The target is a DUF317 domain-containing protein from the Terrabacteria group.

Target sequence: MVEGVAVPEDGERARPGVDPNSPGNGSPLFAALYGQLAPHPWRDPADDRDAYVYFHERSLALGWLSDVGAPRLWGMNDAGHEHPFADDTSLVTWFQVGLELAGADRPLTTLPTQPFLRCATEATQRLGTLNLSAVQLLLPVRDLAAVLAPEPALSPSLLTAGWFTPGDPRERATVRITLDSGRVPAVPAVAATLREQLDRADQDVFRCGEHSRGDHDPLTTRPPLSDQFWEGPPGHRVTFAGTLSEWSPDALGWLGGFLAELCARNGITTPVLLTASRTA

Starting minibinder sequence: MSDLAGVEFKELNEKAEELKEEYGPKNVRPYGAVAAYESEDTLYLFGALEVRDPDTGEVFDVNVEEYVELN

All structures and binding effects described here are computed, and none has been measured.

## Candidate 1: F46→Q

When it comes to F46→Q, predicted binding stays about where it was. F46, on the binder's second strand, rests against target W64, P71 and L73, which glutamine only grazes. Elsewhere, binder F9 gains contact with target W163. The aromatic ring at position 46 therefore seems dispensable. The starting design remains the current lead.

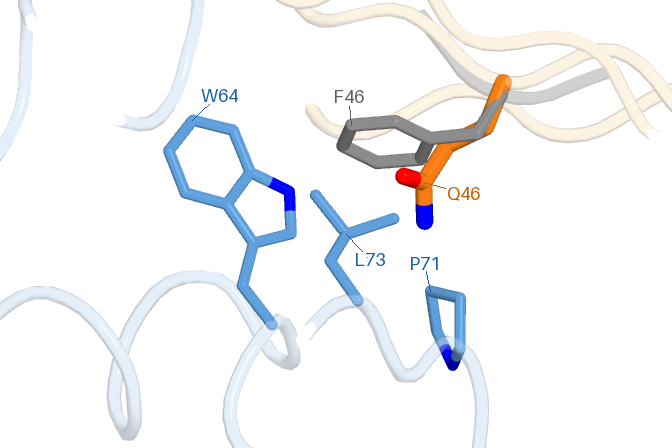
F46→Q is shown beside target W64, P71 and L73, with the old side chain in gray, the new one in orange and target residues in blue. In every panel, a dashed line is a polar contact in that particular model; the text follows the consensus of the predictions, so the two can differ.

## Candidate 2: R29→F + Y31→R

With R29→F + Y31→R in place, the binder is predicted to fall far short of the current lead. Both positions are on the first strand, where R29 forms salt bridges with target E246 and D250, and Y31 lies against target W64, R118 and D250. The candidate cannot be placed reliably on the target. Lost charge pairing or a new positive charge near target R118 could each be responsible.

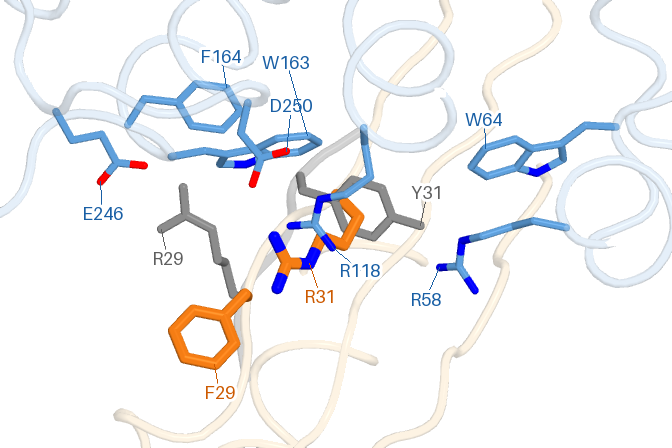
R29→F + Y31→R is overlaid on the earlier pose, near target W64, R118, E246 and D250.

## Candidate 3: F9→R + F46→A

Predicted binding after F9→R + F46→A is far worse than that of the current lead. F9, in the binder's N-terminal loop, sits against target L159 and T160, while F46 covers target W64, P71 and L73. No dependable binding pose emerges. Arginine probably suits the largely nonpolar surface around target L159 poorly, but shrinking residue 46 to alanine may also contribute.

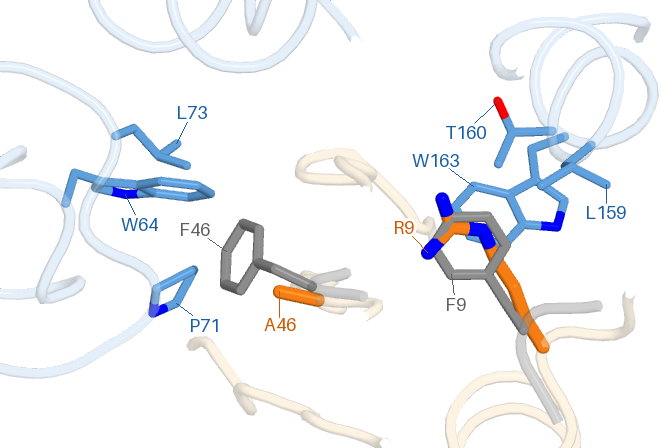
F9→R + F46→A is shown with target L159, T160, W163, W64, P71 and L73.

## Candidate 4: A5→F

For A5→F, predicted binding is much lower. In the N-terminal loop, A5 only brushes target L154. Phenylalanine settles against target A153, but binder A33 loses its backbone hydrogen bond to target Q114. The added bulk may disturb the seating of the first strand, costing more than the new contact provides.

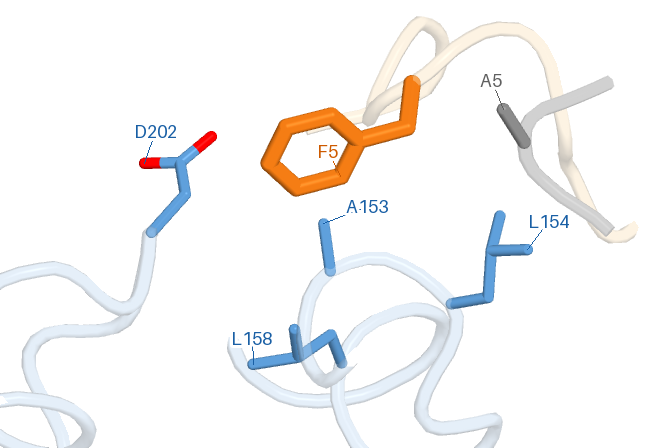
A5→F is shown near target A153, L154 and L158.

## Candidate 5: F9→V + A33→E

In the computational screen, F9→V + A33→E is predicted to weaken binding sharply. Valine offers less surface than F9 presents to target L159 and T160. A33, on the first strand, hydrogen-bonds through its backbone to target Q114 and touches target W163, in a space that may be too tight for a charged glutamate. The candidate's placement is uncertain, and the two effects cannot be separated.

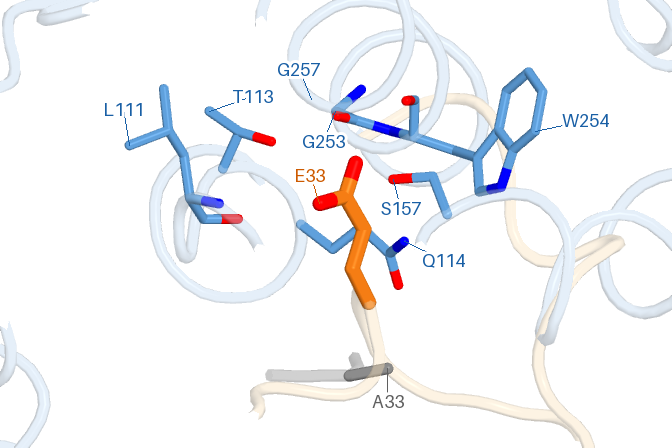
A33→E is overlaid on the earlier pose, among target L111, T113, Q114 and W254.

## Candidate 6: F9→S + P30→D

The F9→S + P30→D candidate looks like a large step backward in predicted binding. In the current lead, F9 contacts target L159 and T160, and P30, on the first strand, contacts target W163. Both substitutions put polar groups against this mostly hydrophobic helical surface. That mismatch plausibly explains why no reliable pose is found, though neither substitution can be singled out.

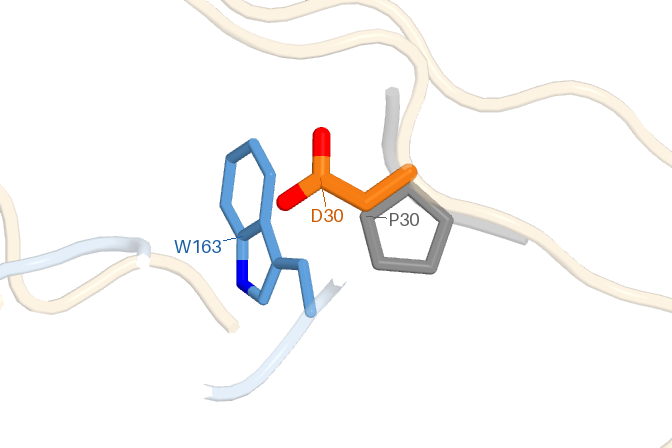
P30→D is overlaid on the earlier pose beside target W163.

## Candidate 7: L12→K + G32→P

With L12→K + G32→P, predicted binding gets much worse. L12, on the binder's first helix, leans on target W163, and G32, on the first strand, lightly touches target Q114, P115 and W163. The candidate has no well-defined position on the target. Lysine brings charge to a nonpolar contact, while proline restricts the backbone and removes its amide hydrogen, so either could be disruptive.

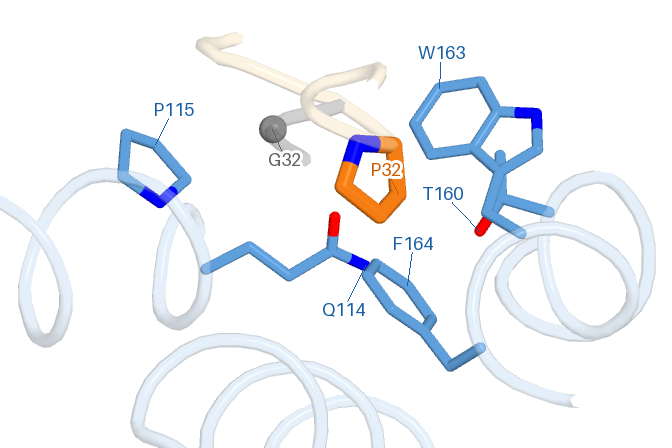
G32→P is overlaid on the earlier pose, near target Q114, P115 and W163.

## Candidate 8: L43→N + D61→E

Carrying L43→N + D61→E, the binder is expected to underperform the current lead by a wide margin. Residue 43, on the second strand, skims target T109 before and after the change. On the third strand, E61 keeps the salt bridge to target R58 and the contact with target L62, but also comes close to the like-charged target E122.

The pose shifts. Binder Y31 gains contact with target L62 and hydrogen bonds to target Q114 and E122, while binder F9 leaves target T160 and binder Y37 no longer rests on target T109. These mixed changes do not clearly explain the loss. Charge repulsion may contribute, as may a less stable binder fold without L43.

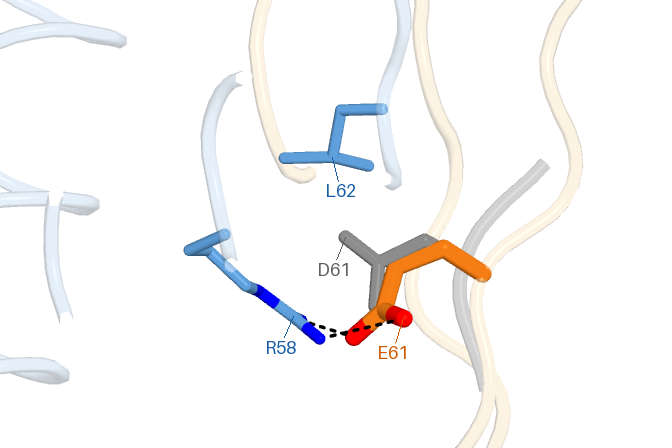
D61→E is shown beside target R58 and L62.

## Candidate 9: L4→E + E50→L

After L4→E + E50→L, computed binding is far below that of the current lead. L4, in the N-terminal loop, lies against target P156, whereas glutamate there makes no persistent contact. E50, on the second strand, forms a salt bridge with target R118 despite lying near target E122, and leucine hardly reaches either. Losing the nonpolar contact, the charge pair or both probably outweighs any relief from repulsion.

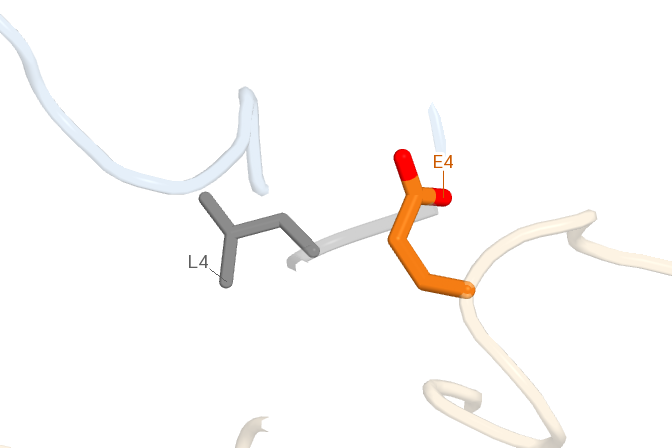
L4→E is shown with the old binder overlaid on the new pose, and no target residue is close enough to be drawn.

## Candidate 10: A35→H

For A35→H, expected binding drops steeply. A35 lies on the first strand, where its backbone hydrogen-bonds to target T109 and T110. With histidine, no trustworthy pose is obtained. Such bonds require close approach of the chains, and the larger ring likely prevents it.

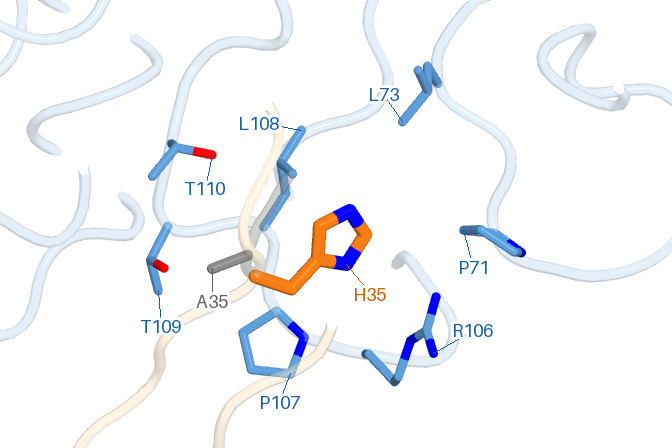
A35→H is shown near target R106, P107, L108, T109 and T110.

## Candidate 11: Y31→N + Y37→E

The screen predicts that Y31→N + Y37→E greatly weakens binding. On the first strand, N31 gives up the tyrosine's contacts with target W64, R118 and D250 and instead hydrogen-bonds to target R58. E37 keeps the backbone hydrogen bond to target P107 but no longer lies against target T109. Binder P30 gains a backbone hydrogen bond to target R118. The new polar contacts apparently cannot replace the lost aromatic surface, although each tyrosine's share is unknown.

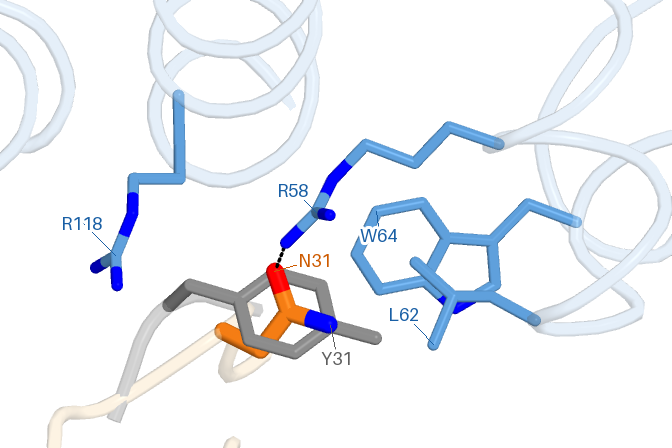
Y31→N is shown with the old binder overlaid on the new pose, near target R58, L62, W64 and R118.

## Candidate 12: R29→E

In the predictions, the R29→E candidate looks like a major setback. R29 pairs with target E246 and D250, although it also lies near the positive target R118. Glutamate forms no lasting contact, even with that arginine. Repulsion from the target's acidic residues is a likely cause, since the charge reversal goes beyond simply removing salt bridges.

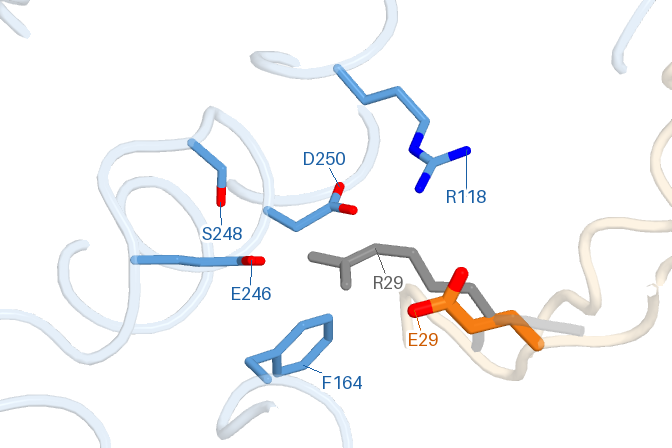
R29→E is shown with target R118, E246 and D250.

## Candidate 13: P30→L

When it comes to P30→L, predicted binding gets better. Proline touches target W163, whereas leucine contacts both W163 and F164 of the target and makes a backbone hydrogen bond to target R118. The larger nonpolar side chain probably fits this aromatic patch more fully.

The pose shifts, bringing binder F9 against target W163 and binder Y31 against target R58 and L62. Binder R29 loses its salt bridges to target E246 and D250, and binder A35 loses its hydrogen bond to the backbone of target T109, so those interactions appear expendable in this arrangement. P30→L is carried forward, and this candidate becomes the current lead.

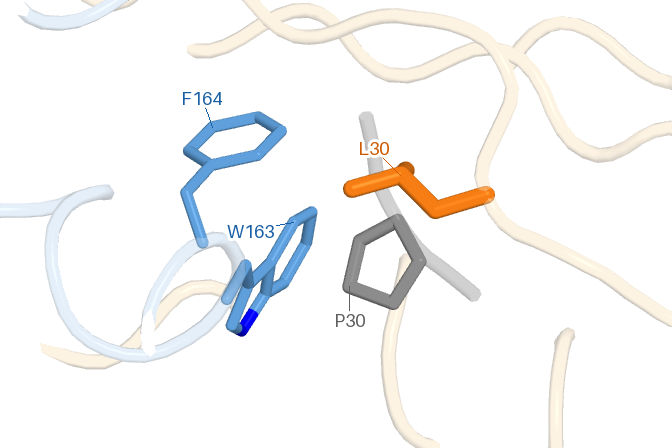
P30→L is shown beside target W163 and F164.

## Candidate 14: E38→L + F46→R

With E38→L + F46→R added, the binder is predicted to outbind the current lead. On the first strand, L38 keeps the contact that E38 makes with target R106 and adds a backbone hydrogen bond to it. R46 exchanges the phenylalanine's contacts with target W64 and P71 for hydrogen bonds to the backbone of target G63 and P71. Arginine's long side chain is suited to reaching backbone carbonyls in such loops.

Binder V34 gains contact with target T110. Meanwhile, binder A35 leaves target L159, and binder N63 and Y67 lose hydrogen bonds to target L62 and R106, respectively. Neither substitution is tested alone, so the gain belongs to the pair, and both are kept.

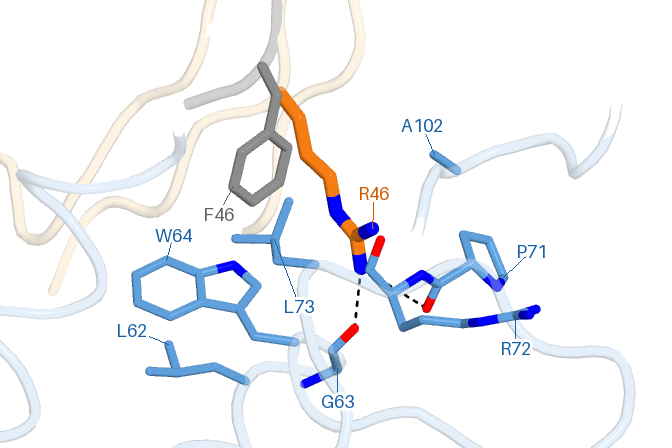
F46→R is shown among target G63, W64, P71 and L73.

## The final design and the target's preferences

The best design combines P30→L + E38→L + F46→R. It is predicted to bind far better than the starting design, with a confidently modelled interface.

Final sequence: MSDLAGVEFKELNEKAEELKEEYGPKNVRLYGAVAAYLSEDTLYLRGALEVRDPDTGEVFDVNVEEYVELN

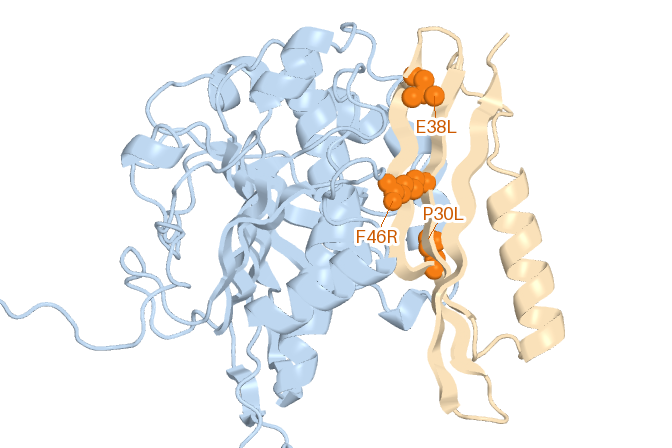
The final complex is shown with the target in pale blue, the binder in pale orange, and the side chains from P30→L + E38→L + F46→R as orange spheres.

The predictions favor nonpolar side chains along the target surface formed by L154, L159, W163 and F164. Binder L4, V7, F9, L12 and L30 cover it, and leucine at position 30 is the only improvement traced to a single substitution. Every candidate that puts a charged or polar residue at position 4, 9, 12 or 30 fares much worse, though always alongside a second change.

They also favor a first strand that lies close to the target, with its backbone hydrogen-bonded to target R118, Q114, T110, T109 and R106. Small residues appear to suit binder positions 32, 33 and 35, with the clearest evidence at 35. Around them, binder Y31 spans target R58, L62, W64, R118 and E122, binder V34 meets target L73, T110, P112 and P115, and binder Y37 lies against target T109, L154 and P156.

Position 46 tolerates a long polar side chain, and arginine there is favored together with leucine at 38. Acidic binder residues E50 and D61 both pair with target R58 in the final model. The predictions argue against glutamate at position 29, bulky rings at 5 or 35, and trading both tyrosines at 31 and 37 for smaller polar residues.